Client: A tryptophan sits on a helix at this site on ADP-ribosylation/crystallin J1, from Eubacteriales. What suits the surface around it?

The target sequence is MILYRPVGTKELELIKQSEYTKYPARLPEQPIFYPVLNEKYATEIAVWNAKYNDDHKGYVTKFEIDDEYFQHFDIHTVGASYQQEIWVLAQAMEKMHQHMIGKIQVICEIYVNNSVSIF

The starting nanobody, numbered sequentially, is EVQLQASGGGLVQAGGSLRLSCAASGRTFFMGYMAWFRQAPGKEREFVTAISVHFGFTSYTDSVKGRFTISRDNAKNTVYLEMNSLKPEDTAVYYCATLMNRDDTRFRDEEAYNYWGQGTQVTVSS

Modelled complex:
Amino acid sequence: MILYRPVGTKELELIKQSEYTKYPARLPEQPIFYPVLNEKYATEIAVWNAKYNDDHKGYVTKFEIDDEYFQHFDIHTVGASYQQEIWVLAQAMEKMHQHMIGKIQVICEIYVNNSVSIF
Amino acid sequence: EVQLQASGGGLVQAGGSLRLSCAASGRTFFMGYMAWFRQAPGKEREFVTAISVHFGFTSYTDSVKGRFTISRDNAKNTVYLEMNSLKPEDTAVYYCATLMNRDDTRFRDEEAYNYWGQGTQVTVSS
């Protein structure tokens, strides 16, 4: 099963340090890793985050997990029918990494040259 | 862009209760956090509480734990702050704010917040 994760520059740096084998661990107050099921939705999130990020950058990453492991997750539709994601608890991320097929790939880099209005 | 409208402030006796509301409108789908900050006279604005819009996880500053409760009505894009056992020290202008990046770890830092409401006055008399 192919999954997508939009990331910022700091998260991408940690992925690179892992030689593209791991996403960073979750903070206790952010206990859900939520990869998405399609590239269009991942790209929307990356563009949105780039608008608000300090460096105005965002990235779309892609990874694969085996289909048997994927079937343990519920698919959450959070908007339109293509806006689908799974919710991976922080304590489950080590197991998710063990079920990965190959390495994490960066498939898109986004730069947004916009000012954000505060009103 | 997002607009925030805070309401529900007022005058209350110590030990009393109030409920604040903050309604969000505009491009709300990708909002990461909604939070309450407060500013007492002569003091800097401080973090009170936040809720993760997508997942509903909450965080509170220590002085309000067990007395204040943040909640969200996703259908109305509105957060509520239930304030119980109010103290004179809770007297402040209360501001709601939104942090748009869902993955920003700085959800207690006012500088990370992108849009702000006008504020609503809470006065707790002794």

Consultant: Every structure and binding effect here is a model's prediction, untested by any assay. Mutations are in the nanobody, and the residues they touch are the target's. Each mutant is compared with the reference, the best design so far.

Client: Take phenylalanine 29 to tryptophan, phenylalanine 55 to tyrosine and tyrosine 115 to serine. The originals touch, respectively, Val78, Gly79 and Gln83; Ile32, Tyr34 and Trp87; and Tyr52.

Consultant: This is predicted to impair binding. Trp29 keeps only Gln83, Tyr55 shifts to Pro31 and Ile32, and Ser115 lacks a steady partner. Thinner packing probably explains it.

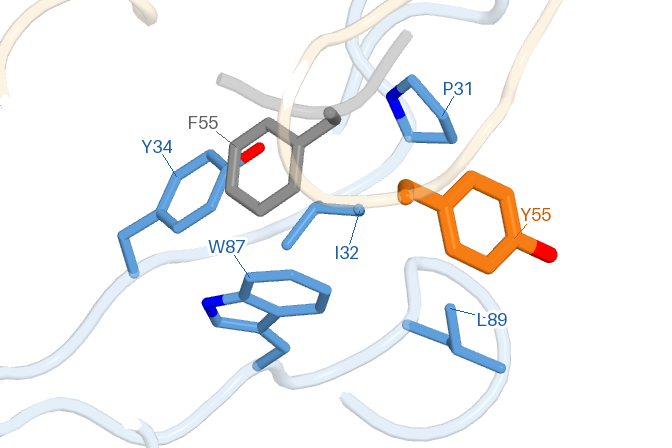
Phenylalanine 55 to tyrosine near Ile32, Tyr34 and Trp87, with the old side chain gray, the new orange and the target blue. These views use one predicted model apiece and draw its polar contacts as dashes; the text follows the consensus of the predictions, so the two can differ.

Client: What about histidine 54 to arginine, arginine 102 to methionine and threonine 105 to asparagine? His54 touches Val78 and hydrogen-bonds to Glu85, Arg102 meets Tyr34, and Thr105 meets Leu27.

Consultant: Predicted to improve binding, this becomes the reference. Arg54 forms a salt bridge with Glu85 and bonds to Tyr41, Met102 adds Ile45 and a backbone bond to Asn49, and Asn105 keeps Leu27. Charge pairing or extra packing could be responsible.

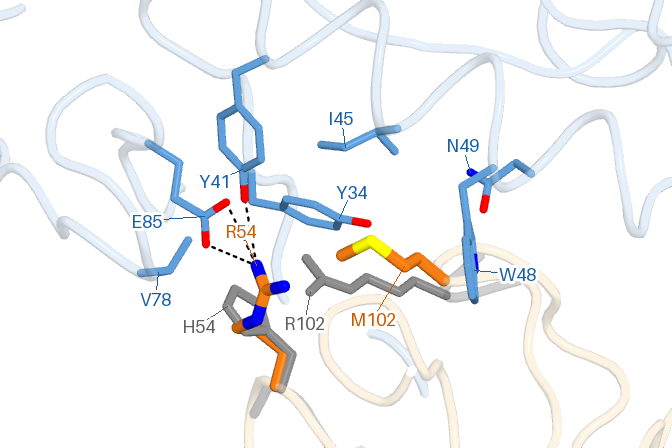
Histidine 54 to arginine and arginine 102 to methionine near Tyr34, Ile45 and Glu85.

Client: And phenylalanine 29 to leucine alone, where the ring lies against Val78, Gly79 and Gln83?

Consultant: It is predicted to impair binding. Leucine loses all three and only grazes Trp48, the helix tryptophan, so it may be too small.

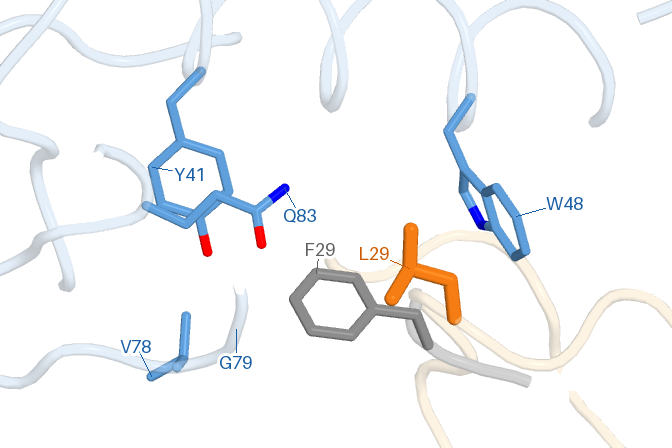
Phenylalanine 29 to leucine near Trp48, Val78 and Gln83.

Client: Consider methionine 100 to leucine with aspartate 103 to isoleucine. Met100 rests on Trp48 and Tyr52; Asp103 pairs with Arg5 and hydrogen-bonds to Tyr34 and Asn49.

Consultant: That is predicted to impair binding greatly. Leu100 preserves its contacts, while Ile103 merely leans on Arg5, Val7 and Asn49. The lost polar bonds are the likelier cause.

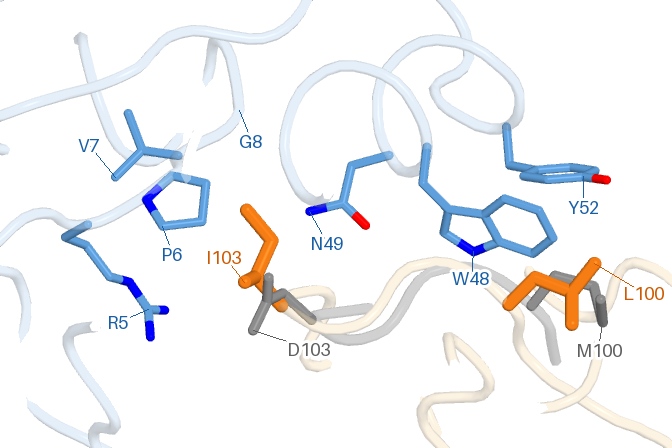
Methionine 100 to leucine and aspartate 103 to isoleucine near Arg5, Asn49 and Tyr52.

Client: How about arginine 54 to glutamine with asparagine 114 to lysine? Arg54 engages Tyr41, Val78 and Glu85; Asn114 touches Tyr52.

Consultant: The pair is predicted to impair binding severely, leaving no reliable docking. Neutral glutamine cannot form the salt bridge, which may contribute.

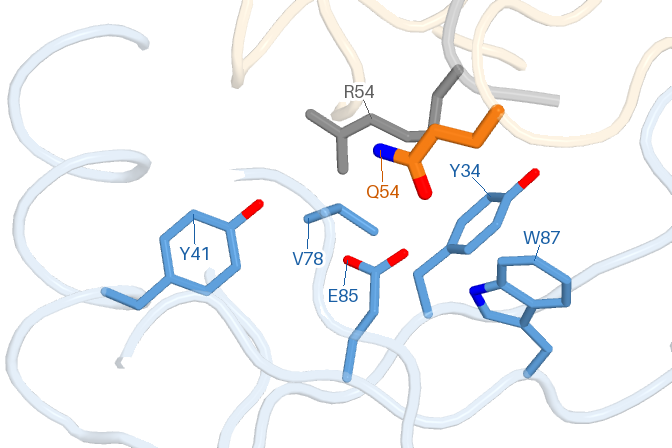
Arginine 54 to glutamine near Tyr41 and Glu85.

Client: Phenylalanine 30 to tryptophan, phenylalanine 57 to proline and asparagine 105 to histidine? These currently touch Tyr41, Ile45 and Trp48; Pro31 and Ile32; and Leu27.

Consultant: Together they are predicted to impair binding sharply. Trp30 trades Tyr41 for Glu44, Pro57 loses Ile32, and His105 moves to Gln30. Proline may also distort its loop.

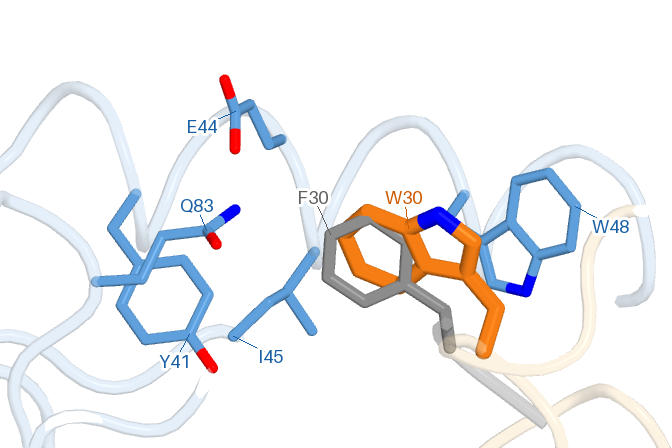
Phenylalanine 30 to tryptophan near Tyr41, Glu44 and Trp48.

Client: Suppose methionine 100 to valine, at Trp48 and Tyr52, accompanies aspartate 103 to isoleucine, at Arg5, Tyr34 and Asn49?

Consultant: This too is predicted to impair binding greatly. Val100 keeps its partners; Ile103 lies along Arg5, Pro6 and Val7 with just a backbone bond. Suspicion again falls on losing aspartate, though that is never isolated.

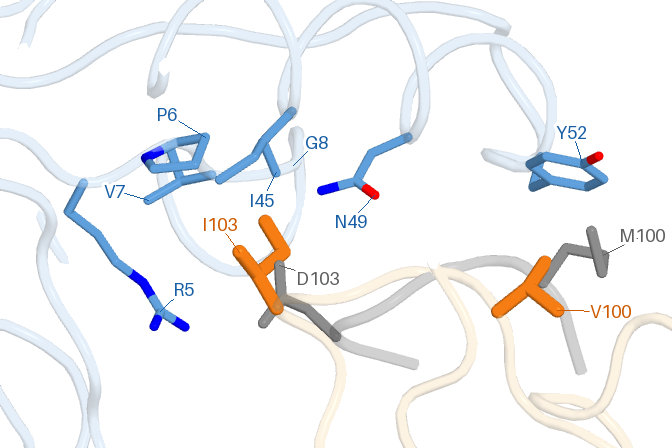
Methionine 100 to valine and aspartate 103 to isoleucine near Arg5, Pro6 and Tyr52.

Client: What of phenylalanine 57 to tryptophan, over Pro31 and Ile32?

Consultant: It is predicted to improve binding and joins the reference. Tryptophan keeps both and adds Gln30, so its broader ring probably covers this loop better, even as the nanobody's Phe29 leaves Val78 and Gly79.

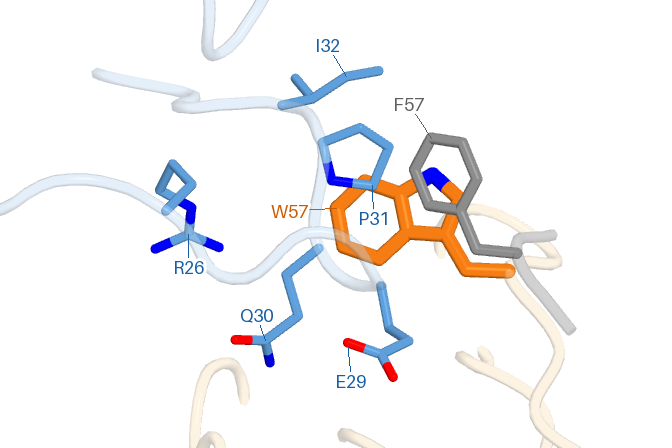
Phenylalanine 57 to tryptophan near Gln30, Pro31 and Ile32.

Client: Arginine 27 to glutamine with arginine 54 to tyrosine? Arg27 touches Trp48 near the like-charged Lys51; Arg54 pairs with Glu85.

Consultant: They are predicted to impair binding markedly. Gln27 hydrogen-bonds to Lys51 and Tyr54 to Glu85, but these apparently cannot replace the salt bridge.

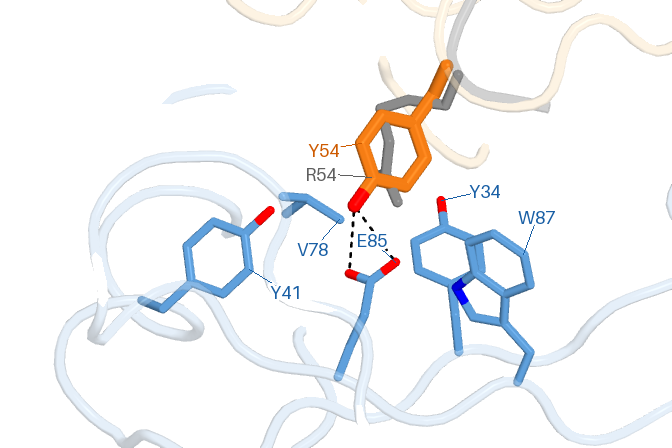
Arginine 54 to tyrosine near Val78 and Glu85.

Client: Take asparagine 101 to aspartate with methionine 102 to arginine. Asn101 touches Asn49 and hydrogen-bonds to Asn53; Met102 contacts Tyr34, Ile45 and Asn49.

Consultant: This mutant is predicted to impair binding substantially. Arg102 adds Tyr41 and a salt bridge to Glu85, but Asp101 drops the Asn53 bond, a possible cause.

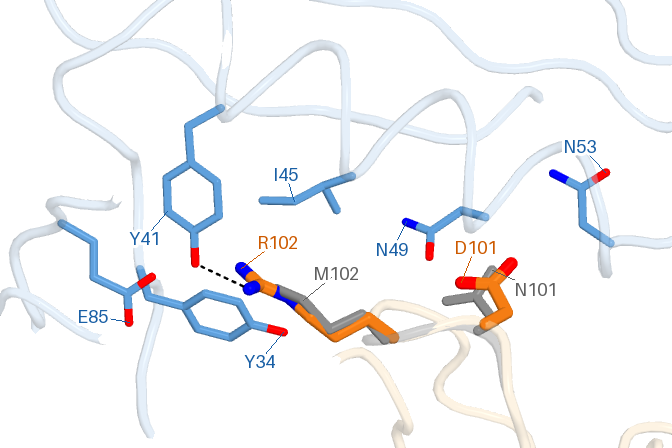
Asparagine 101 to aspartate and methionine 102 to arginine near Asn49, Asn53 and Glu85.

Client: And tyrosine 33 to arginine with arginine 106 to tyrosine? Tyr33 hydrogen-bonds to Gln30; Arg106 just brushes Asp54.

Consultant: These are predicted to impair binding heavily. Arg33 hardly reaches Glu29 or Gln30, and Tyr106 turns to Lys10. Losing the Gln30 bond may matter.

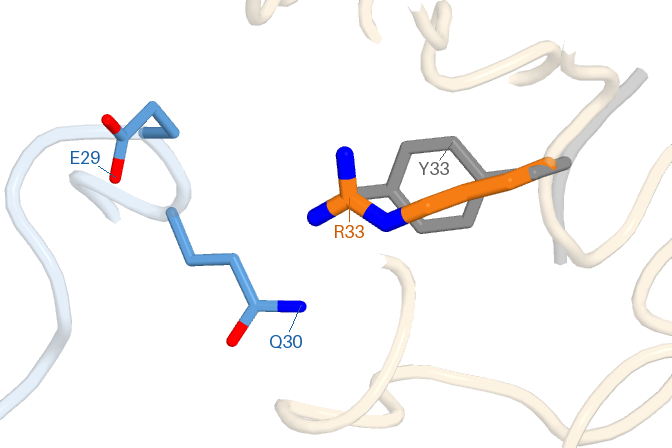
Tyrosine 33 to arginine near Glu29 and Gln30.

Client: Phenylalanine 30 to glycine with methionine 102 to arginine? Phe30 covers Tyr41, Glu44, Ile45 and Trp48; Met102 meets Tyr34, Ile45 and Asn49.

Consultant: The combination is predicted to impair binding greatly. Arg102 again reaches Glu85, but Gly30 scarcely meets Trp48, probably leaving the helix face uncovered.

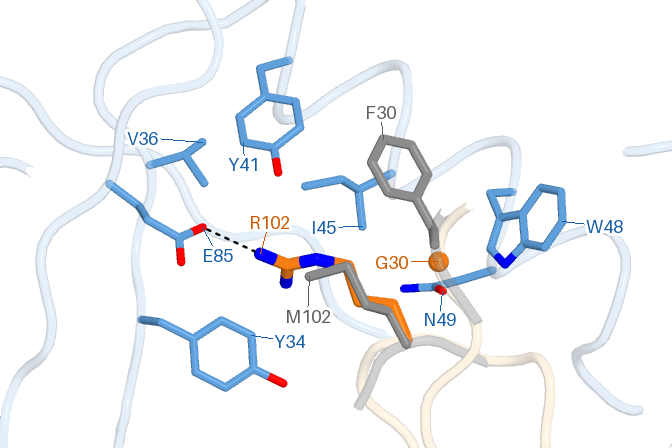
Phenylalanine 30 to glycine and methionine 102 to arginine near Ile45, Trp48 and Glu85.

Client: How about methionine 102 to arginine, at Tyr34, Ile45 and Asn49, with aspartate 104 to serine, whose backbone bonds to Gln30?

Consultant: This is predicted to improve binding, and both mutations enter the reference. Arg102 bridges to Glu85 and Ser104 keeps the backbone bond. A more positive loop may suit the nearby acidic residues, though neither mutation earns sole credit.

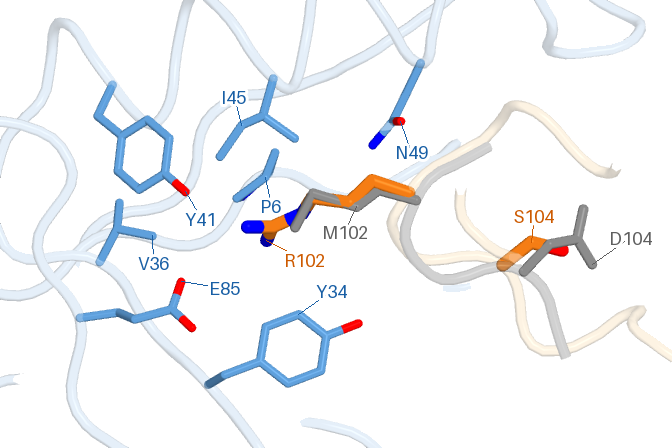
Methionine 102 to arginine and aspartate 104 to serine near Tyr34, Ile45 and Glu85.

Client: Arginine 54 to tyrosine, phenylalanine 55 to threonine and arginine 102 to leucine? Both arginines pair with Glu85; Phe55 sits on Ile32, Tyr34 and Trp87.

Consultant: The trio is predicted to impair binding severely, with no trustworthy placement. Removing two salt bridges and a ring is plausibly too much.

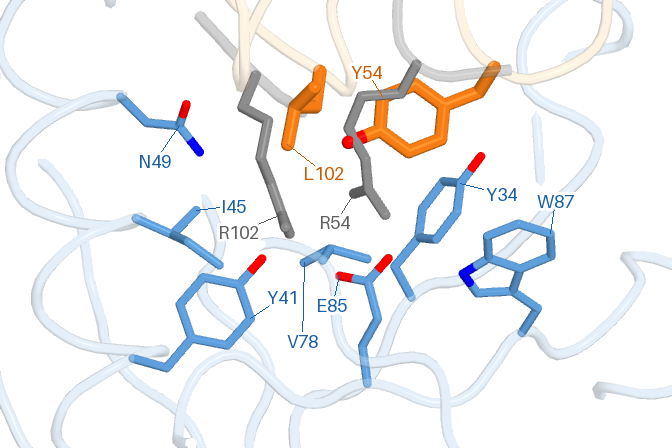
Arginine 54 to tyrosine and arginine 102 to leucine near Tyr34 and Glu85.

Client: Consider phenylalanine 30 to aspartate with phenylalanine 107 to tyrosine. Phe30 covers Tyr41, Glu44, Ile45 and Trp48; Phe107 covers Leu27, Glu29 and Gln30.

Consultant: That is predicted to impair binding sharply. Asp30 only skims Tyr41 and Trp48, while Tyr107 retains just Glu29, with a hydrogen bond. Carboxylate likely suits the largely hydrophobic helix face poorly.

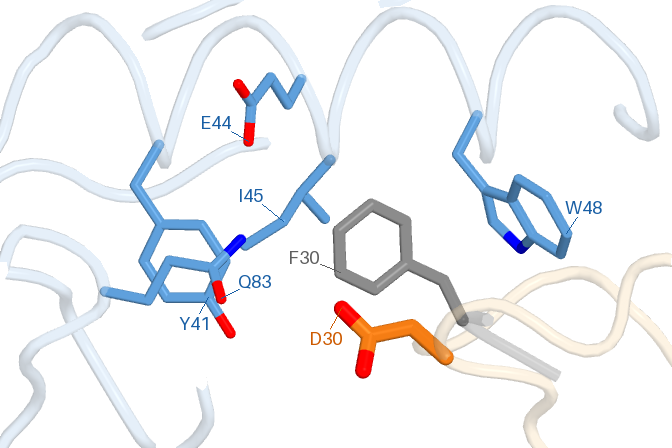
Phenylalanine 30 to aspartate near Tyr41, Ile45 and Trp48.

Client: Tryptophan 57 to leucine, over Gln30, Pro31 and Ile32, with asparagine 105 to threonine, beside Leu27?

Consultant: They are predicted to impair binding greatly. Leu57 loses Gln30, although Thr105 picks it up. This fits a preference for a broad ring at 57.

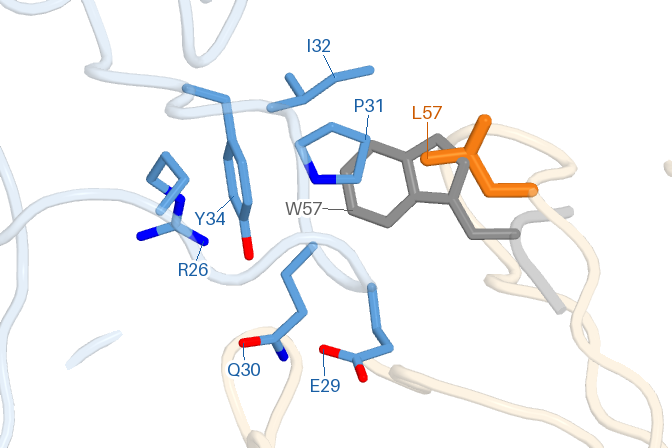
Tryptophan 57 to leucine near Gln30, Pro31 and Ile32.

Client: What about arginine 54 to lysine, serine 104 to arginine and arginine 108 to threonine? Their present partners are Glu85, Gln30 and Glu29.

Consultant: This mutant is predicted to impair binding drastically and has no dependable pose, so contacts cannot explain it. Keeping a positive charge at 54 does not by itself protect the complex.

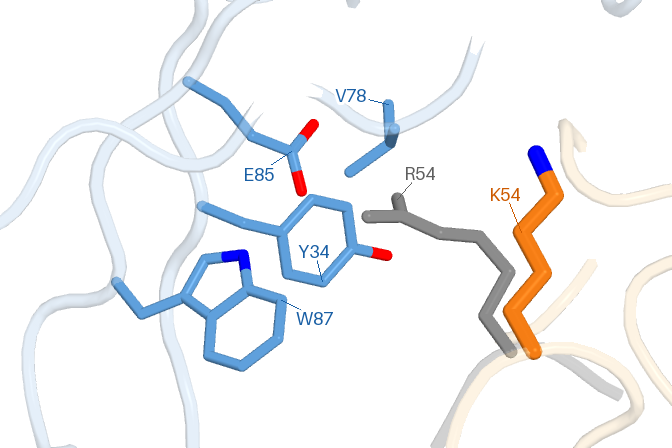
Arginine 54 to lysine, laid onto the reference pose, near Glu85 and Trp87.

Client: And threonine 58 to histidine with arginine 106 to tyrosine? Thr58 grazes Glu29; Arg106 now forms a salt bridge with Asp54.

Consultant: These are predicted to impair binding considerably. His58 stays peripheral, and Tyr106 bonds to Lys10 instead, probably a poor exchange.

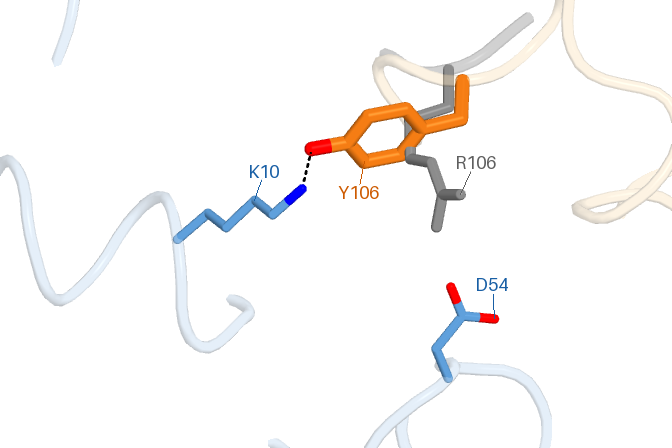
Arginine 106 to tyrosine near Lys10 and Asp54.

Client: Which design comes out best?

Consultant: The one carrying histidine 54 to arginine, phenylalanine 57 to tryptophan, aspartate 104 to serine and threonine 105 to asparagine, with Arg102 restored. It is predicted to improve binding greatly over the start, with a confidently modelled interface.

Its sequence is EVQLQASGGGLVQAGGSLRLSCAASGRTFFMGYMAWFRQAPGKEREFVTAISVRFGWTSYTDSVKGRFTISRDNAKNTVYLEMNSLKPEDTAVYYCATLMNRDSNRFRDEEAYNYWGQGTQVTVSS

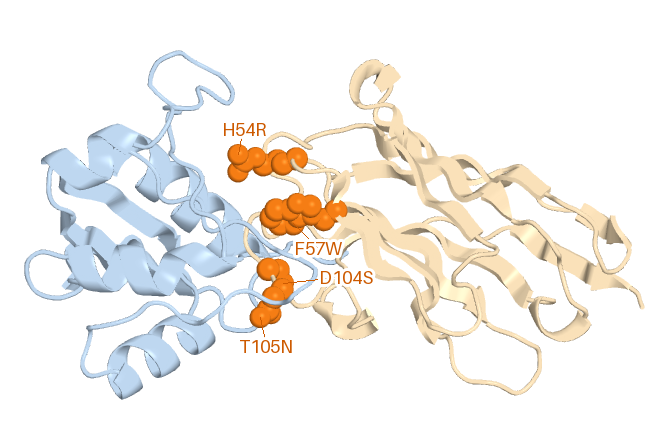
The final complex, target pale blue and nanobody pale orange, with side chains that differ from the start as orange spheres.

Client: So what does this target want?

Consultant: The predictions favor aromatic cover: Phe30 on the target's Trp48 helix, Phe55 against Ile32, Tyr34 and Trp87, and Trp57 across Gln30 to Ile32. They favor arginines at 54 and 102 facing Glu85, at 106 facing Asp54, and at 108 facing Glu29. Hydrogen bonds complete the interface, from Tyr33 to Gln30, Asn101 to Asn53, and Asp103 to Tyr34 and Asn49.

Most of this is inferred from combined mutations, with only 29 and 57 changed alone. On that evidence, the predictions argue against shrinking the rings at 29, 30, 55 or 57, making 103 hydrophobic, or trading the arginines' salt bridges for neutral contacts.